# Side-chain changes in a nanobody against bacterial acyl carrier protein

The site on this bacterial acyl carrier protein posed a mixed chemical problem: its largely helical surface placed aliphatic, aromatic and methionine side chains beside serines and acidic residues. A binder had to cover the nonpolar groups without leaving their polar neighbours short of hydrogen bonds. All structures and binding outcomes here were computational predictions, not assay measurements.

Target sequence: MPGPSTTPDAAARPAGTPDRASVQSRTGERDRVLSDVVAMITEVIGPDELVGIDIGDDTSFQEDLEVESIEFVALSEQLMARYGAEVDFVGWMASMELDEIIALTVGDLVDFVVAPA

Starting nanobody: EVQLVESGGGLVRAGGSLRLSCAASLRSSDYIIYFAGWFRQDPGKEREFVAAISWSSGYTSYPDSVKGRFTISKDNARNAVYLQMNNLKPEDTAVYYCAVLTYNRRSGRLEKYWGQGTQVTVSS

In silico complex, binder last:
Amino acid sequence: MPGPSTTPDAAARPAGTPDRASVQSRTGERDRVLSDVVAMITEVIGPDELVGIDIGDDTSFQEDLEVESIEFVALSEQLMARYGAEVDFVGWMASMELDEIIALTVGDLVDFVVAPA
Amino acid sequence: EVQLVESGGGLVRAGGSLRLSCAASLRSSDYIIYFAGWFRQDPGKEREFVAAISWSSGYTSYPDSVKGRFTISKDNARNAVYLQMNNLKPEDTAVYYCAVLTYNRRSGRLEKYWGQGTQVTVSS
């Protein structure tokens, strides 16, 4: 080949992660966002209501945490105050069908917050 | 229960403006509007998100196709939602629907309500 070694090694490059720093930054950000969301849930619901509950990605707001609508609204207001400049929470909520909102998990919320705009 | 009535649609030339209104009739003070929005639908296509507003915080959202041209607003006292549509294009032609997500402070239930729609037609 007349050209050295440029790397047309497209098969070796992950197509979905063109920048290793970007991938690692999002993973660390996800852990931080999950921790923030768990803290917000605890503040809204109260730590006494969470006794015996480990909050993780698969935790459902309605089924597992039994969050009432007023508590969910309070949580969403805190999320918008914290993340509203960075993520389109309003568009996300407006676009979901009611059944999707009822089935929402903590992981779904965290994934939305950390997703690229 | 909540009833929504849209108005303000019509025929307008490309580049023109229209203002849509949506009046929400709440049967009791137990129903609280949480989010409101506008959607549109061409015949034979899926409903498309156009604009939304959080009732308490006032944060808004728009897709790129209308951002900068459309503005959602609300009047809390009247339980009304508005869509100001400027610089209209033929591709904005659709039936426009108002929607609200409510909660009931007594039952704790979330509910979503839709209006019947108002036609907007933009001629070239």

Numbering runs sequentially along each chain rather than following an antibody scheme. Every change was made in the nanobody, and each mutant was compared with its parent, the best design up to that point.

## Y34W/Y103V

With Y34W/Y103V, predicted affinity rose. In CDR1, tryptophan kept the tyrosine's contacts with target F72 and V73 and its hydrogen bond to S76, while also packing against S76 and M93. In CDR3, valine retained target S69 and V73 but gave up I70. The broader indole plausibly covered the nonpolar patch better, although the changes were not separated. This mutant became the parent.

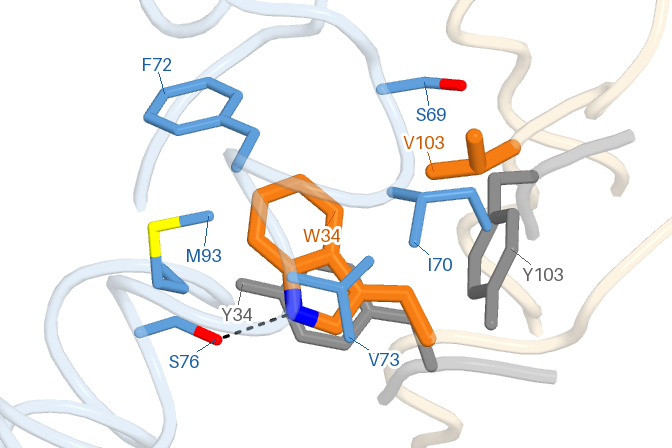
Y34W/Y103V near target F72, V73, S76 and M93, with old side chains gray, new ones orange and target residues blue. Only one of the repeated predictions is pictured each time, with dashes for its possible hydrogen bonds; the text counts only contacts that most of the models share.

## S54N/L110R

The S54N/L110R mutant appeared to bind far more weakly than the parent in the prediction, and no reliable complex emerged. S54 had rested on target M80, while L110 had grazed target Q62, L98, I101 and I102. A charge in that mostly aliphatic neighbourhood may have been costly.

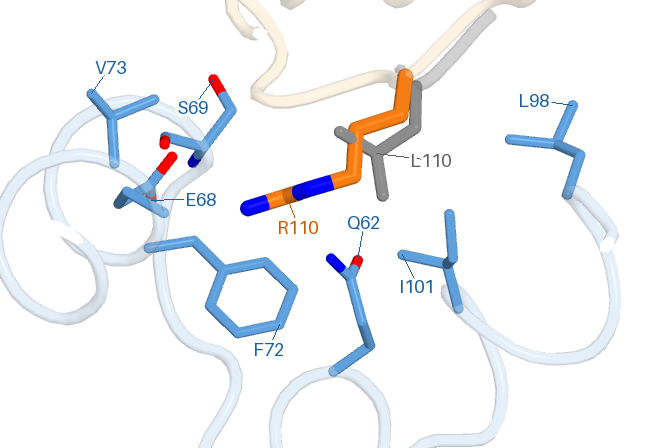
L110R laid onto the parent's pose, near target Q62, F72, L98 and I101.

## V103T/E111Q

V103T/E111Q was computed to be binding-neutral. Threonine, similar in shape to valine but more polar, kept target S69 and lost V73. Position 111 only brushed target L98, with or without its charge. The parent was kept.

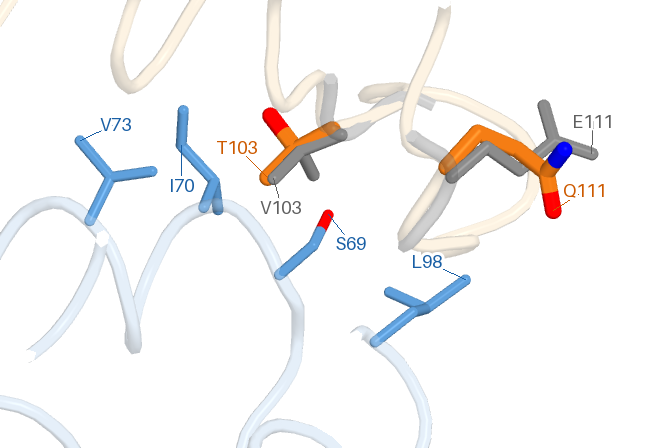
V103T/E111Q with target S69, V73 and L98.

## W34D/L110I

Mutant W34D/L110I was classed as lowering predicted affinity. The short, charged aspartate scarcely reached target F72, V73 and S76, losing both the indole's packing and its hydrogen bond. I110 settled against target F72, L98 and I101, more closely than leucine had, but apparently could not compensate.

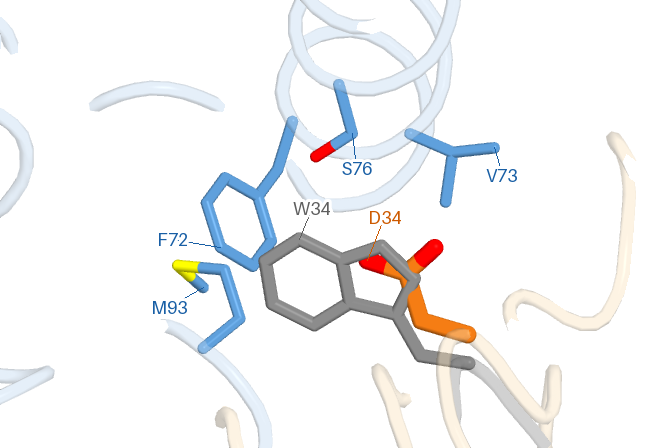
W34D with target F72, V73, S76 and M93.

## S57D/Y59R

Through S57D/Y59R in CDR2, modelled affinity held steady. Arginine preserved the tyrosine's packing on target M80, presumably through its aliphatic stem, and added a hydrogen bond to that residue's backbone. Position 57 stayed peripheral and lost a faint contact with target E77. Neither change was retained.

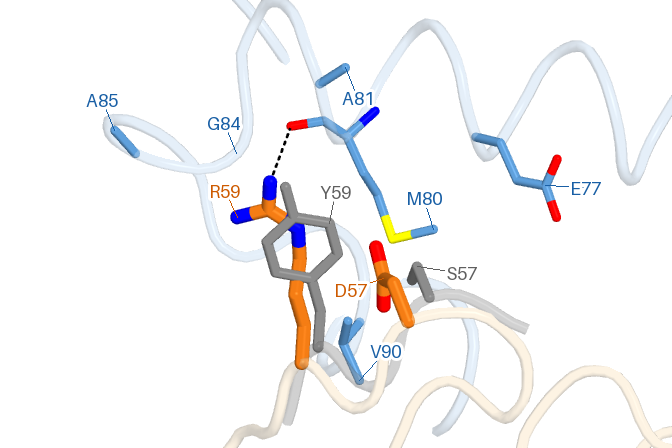
S57D/Y59R with target E77 and M80.

## S54I/Y59R

The S54I/Y59R mutant was predicted to bind less strongly than the parent. I54 added target V90 to the serine's M80 contact, and R59 packed on M80, this time without a hydrogen bond. Binder F35 shifted from target F89 and V90 toward A94, suggesting that the branched isoleucine had crowded it.

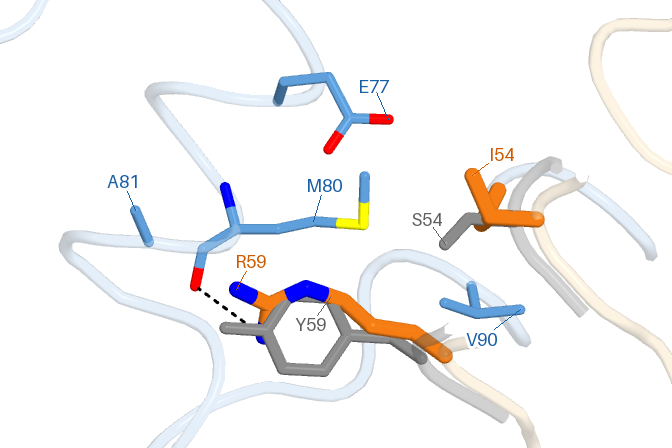
S54I/Y59R with target E77, M80 and V90.

## F35Y/Y59S

F35Y/Y59S severely hindered predicted binding, leaving the docking uncertain. F35 had lain against target F89, V90 and M93, where an added hydroxyl might have lacked a partner. Serine at 59 was also probably too short to replace the ring on target M80.

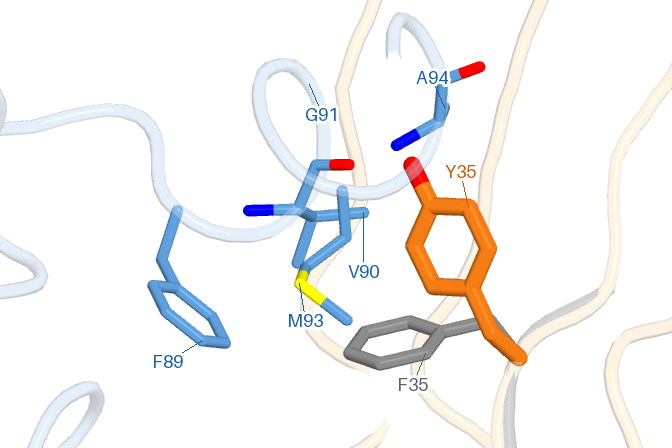
F35Y laid onto the parent's pose, near target F89, V90 and M93.

## W34Y/S61I

W34Y/S61I was classed as sharply lowering computed affinity, and no dependable pose was found. The pair removed the indole that had reached target M93 and the serine hydroxyl that had bonded to target D88. Either loss could have contributed.

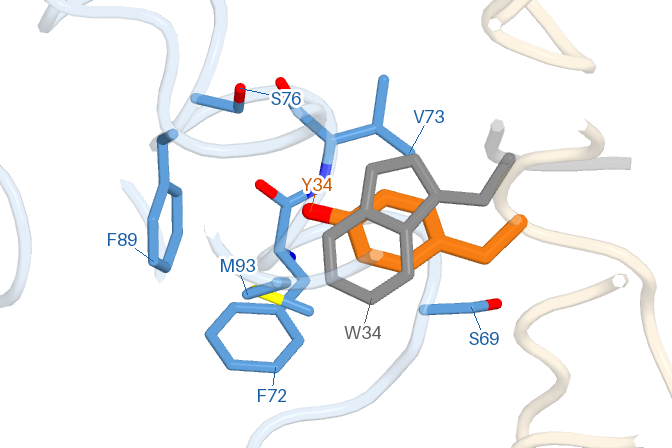
W34Y with target F72, V73, S76 and M93.

## F35K/S56N

With F35K/S56N, predicted affinity fell steeply, and the nanobody could not be placed with confidence. Lysine brought a charge to the position facing nonpolar target F89, V90 and M93, a likely mismatch. Asparagine replaced the serine that had hydrogen-bonded to target E77.

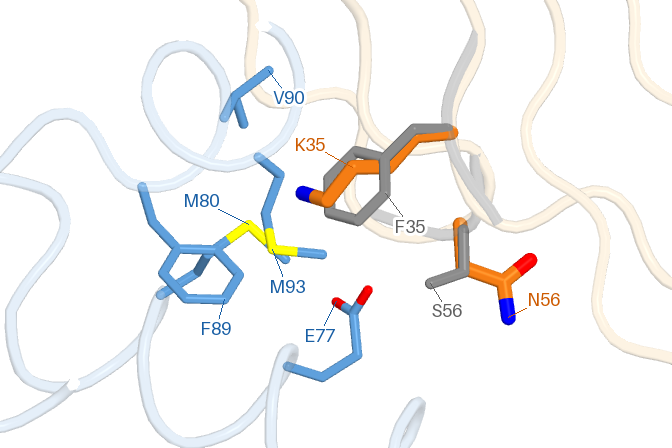
F35K/S56N laid onto the parent's pose, near target E77, F89, V90 and M93.

## S54W/S57K

The S54W/S57K mutant seemed, in the model, to bind about as strongly as the parent. W54 spread beyond target M80 to S76, E77 and V90, and K57 packed on E77. However, binder S56 lost its bond to target E77, and binder F35 left target F89. Gains and losses may have cancelled, and the parent stood.

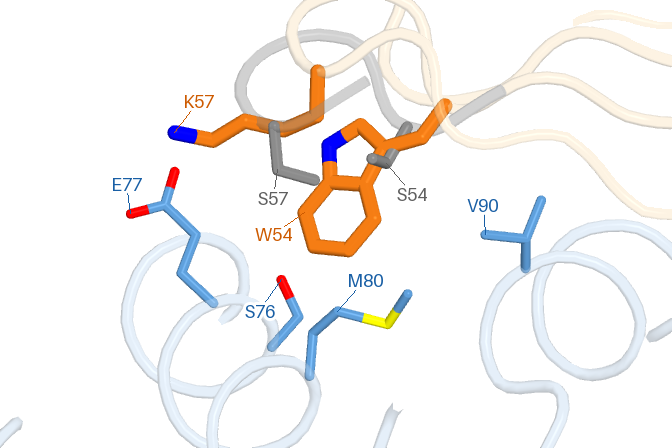
S54W/S57K with target S76, E77, M80 and V90.

## L101R/V103I

L101R/V103I hindered predicted binding. Where leucine had made only light contacts, R101 packed on target I101 and bonded to the backbone of target M96. I103 added target I70 to the valine's contacts. These gains did not explain the decline, which may have reflected partial burial of the charge or the separation of binder F35 from target F89.

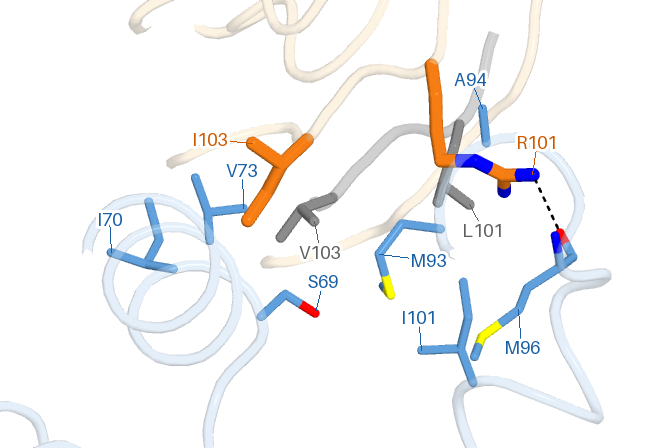
L101R/V103I with target S69, I70, V73, M96 and I101.

## W34Y/F35Y

Mutant W34Y/F35Y was classed as greatly reducing modelled affinity. Y34 held only target V73, without the bond to S76. Y35 kept target V90 and M93 but exchanged F89 for M80. Both positions remained aromatic, so ring shape and hydroxyl placement evidently mattered too.

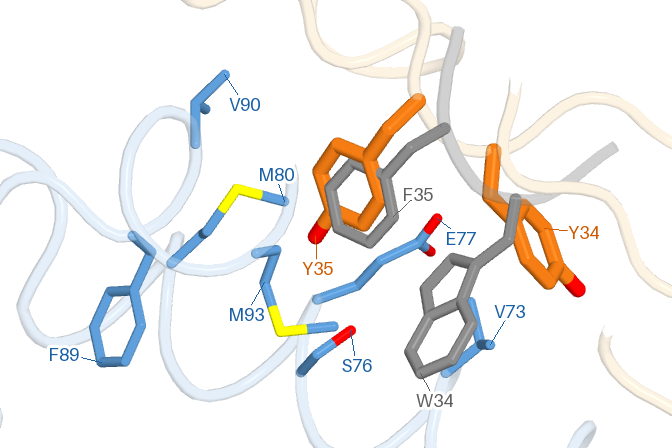
W34Y/F35Y with target V73, S76, M80, F89, V90 and M93.

## A36P/V103Y

Through A36P/V103Y, computed affinity fell. Position 36 made no consistent target contact before or after, and Y103 kept target S69 but lost V73. Binder W34 also disengaged from target S76 and M93, possibly because proline had distorted the nearby backbone.

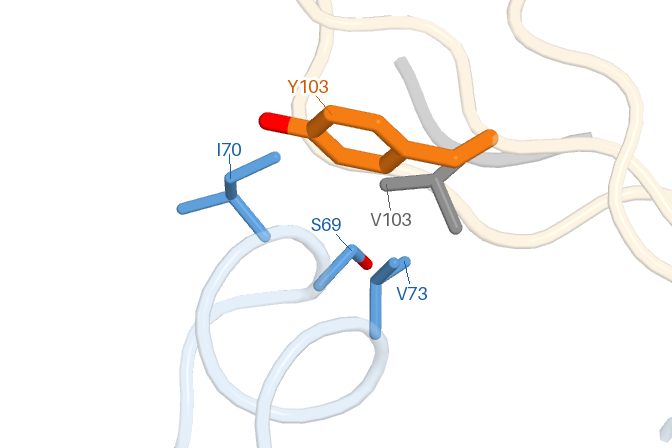
V103Y with target S69, I70 and V73.

## R105K/L110I

The R105K/L110I mutant was predicted to bind more strongly than the parent. K105 packed on target I70, whereas arginine had found no stable partner. I110 replaced the leucine's glancing contacts with packing on target F72, L98 and I101, as it had alongside W34D, suggesting a better fit to this hydrophobic patch. Binder F39 gained target S95, while binder F49 left target A94. Both changes were carried into the new parent.

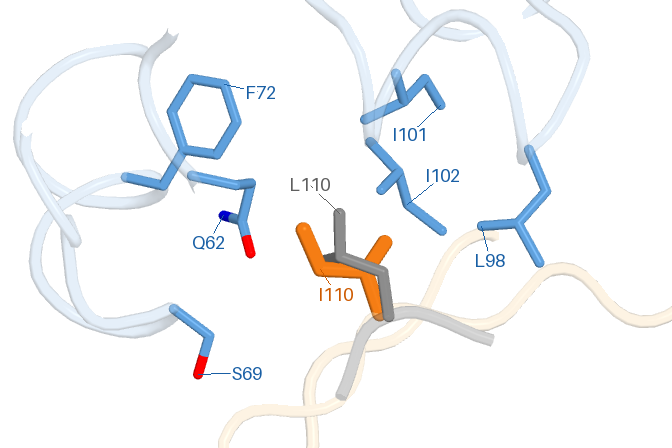
L110I with target F72, L98 and I101.

## T60I/S61G

T60I/S61G was neutral for predicted binding. Position 60 still only skimmed target V90. Glycine gave up the serine's bond to target D88 and its packing on V90, so these seemed dispensable here, perhaps offset by a new backbone bond from binder G108 to target S69. The parent was unchanged.

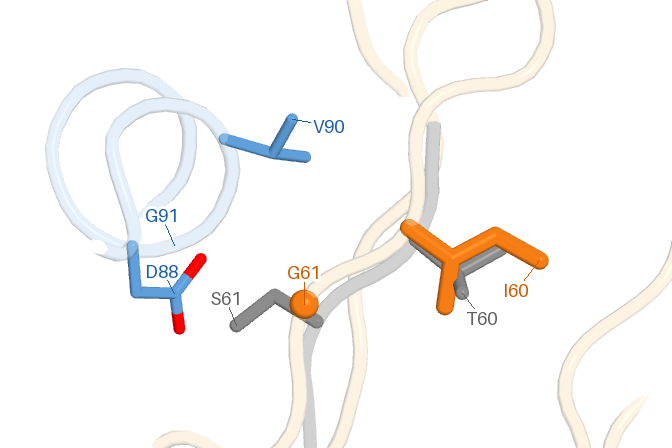
T60I/S61G with target D88 and V90.

## W34I/G108H

W34I/G108H was classed as markedly lowering predicted affinity. I34 retained target F72 and V73 but lost S76 and M93, suggesting that hydrophobicity alone could not replace the indole's reach and hydrogen bonding. H108 packed on target E68 and bonded to S69, which glycine had barely approached, but this did not rescue the mutant.

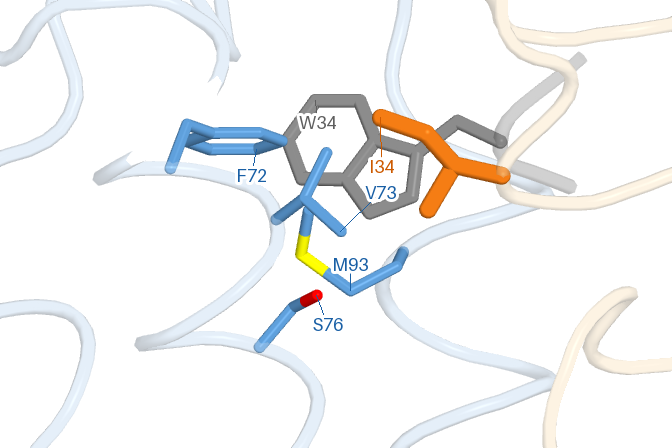
W34I with target F72, V73, S76 and M93.

## W34Y/V103Y

With W34Y/V103Y, which restored both starting tyrosines, modelled affinity dropped sharply. Y34 kept the bond to target S76 but lost F72 and M93, and Y103 regained target I70. Binder K105 left target I70 and binder I110 left target F72, so the tyrosines seemed to undo packing beyond their own positions.

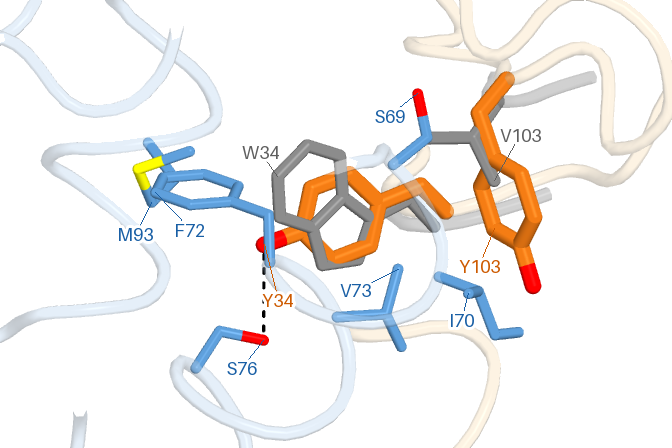
W34Y/V103Y with target S69, I70, F72, V73, S76 and M93.

## S54L/V103L

The S54L/V103L mutant was expected to bind more strongly than the parent. L54 packed on target S76 instead of M80, and L103 kept target S69 while exchanging V73 for F72. New backbone hydrogen bonds ran from binder S57 to target E77 and from binder G108 to target Q62, although binder W34 lost packing on target V73 and S76. The leucines may have reseated both loops, and both were kept.

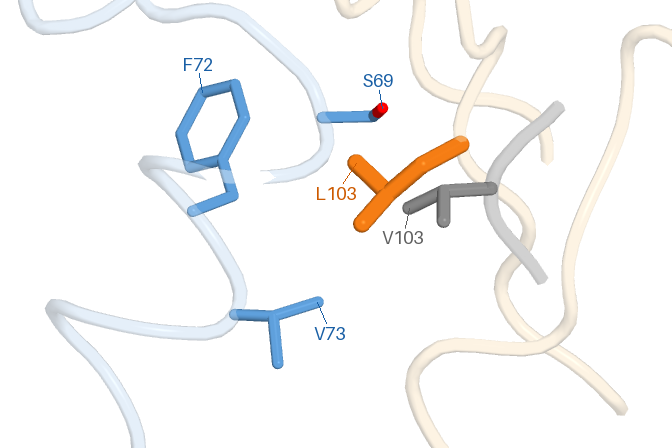
V103L with target S69, F72 and V73.

## The resulting design

The best design carried Y34W/S54L/Y103L/R105K/L110I. It had a confidently modelled interface and was predicted to bind far better than the starting nanobody.

Final nanobody: EVQLVESGGGLVRAGGSLRLSCAASLRSSDYIIWFAGWFRQDPGKEREFVAAILWSSGYTSYPDSVKGRFTISKDNARNAVYLQMNNLKPEDTAVYYCAVLTLNKRSGRIEKYWGQGTQVTVSS

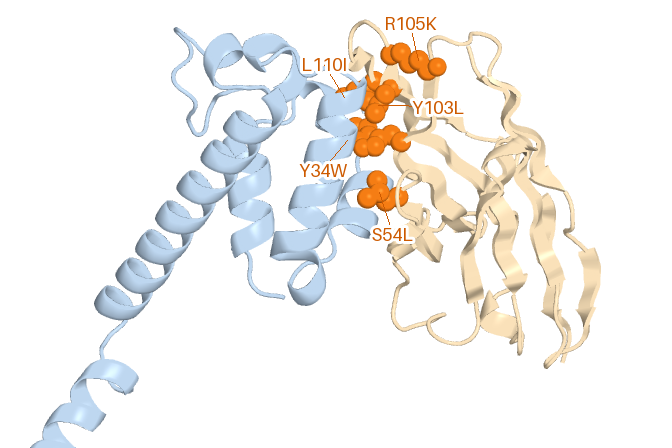
The whole final complex, with the target pale blue, the binder pale orange and side chains that differ from the start as orange spheres.

## What the predictions favored at this site

Because changes came in pairs, single-position preferences remained inferences. The predictions favored an aromatic core in CDR1: W34 against target F72 and M93, with a hydrogen bond to S76, and F35 against target F89, V90 and M93. In CDR3 they favored aliphatic side chains, with binder L103 and I110 converging on target F72, and binder L101 and I110 covering target I101. In CDR2, L54 rested on target S76, and Y59 supplied a large side chain for target M80.

Polar groups bordered this core. Binder S56 and S57 bonded to target E77, binder K112 to the backbone of target A94 and M96, and the backbones of binder K105 and G108 to target S69 and Q62, respectively. Binder positions 57, 60 and 111 tolerated the substitutions tried, and position 61 accepted glycine.

The predictions argued most consistently against replacing W34 or F35, even with tyrosine. With less certainty, they disfavored arginine at binder positions 101 and 110, tyrosine at 103 and proline at 36. Extra contacts alone did not ensure better predicted binding, particularly when the CDR1 aromatics lost their partners.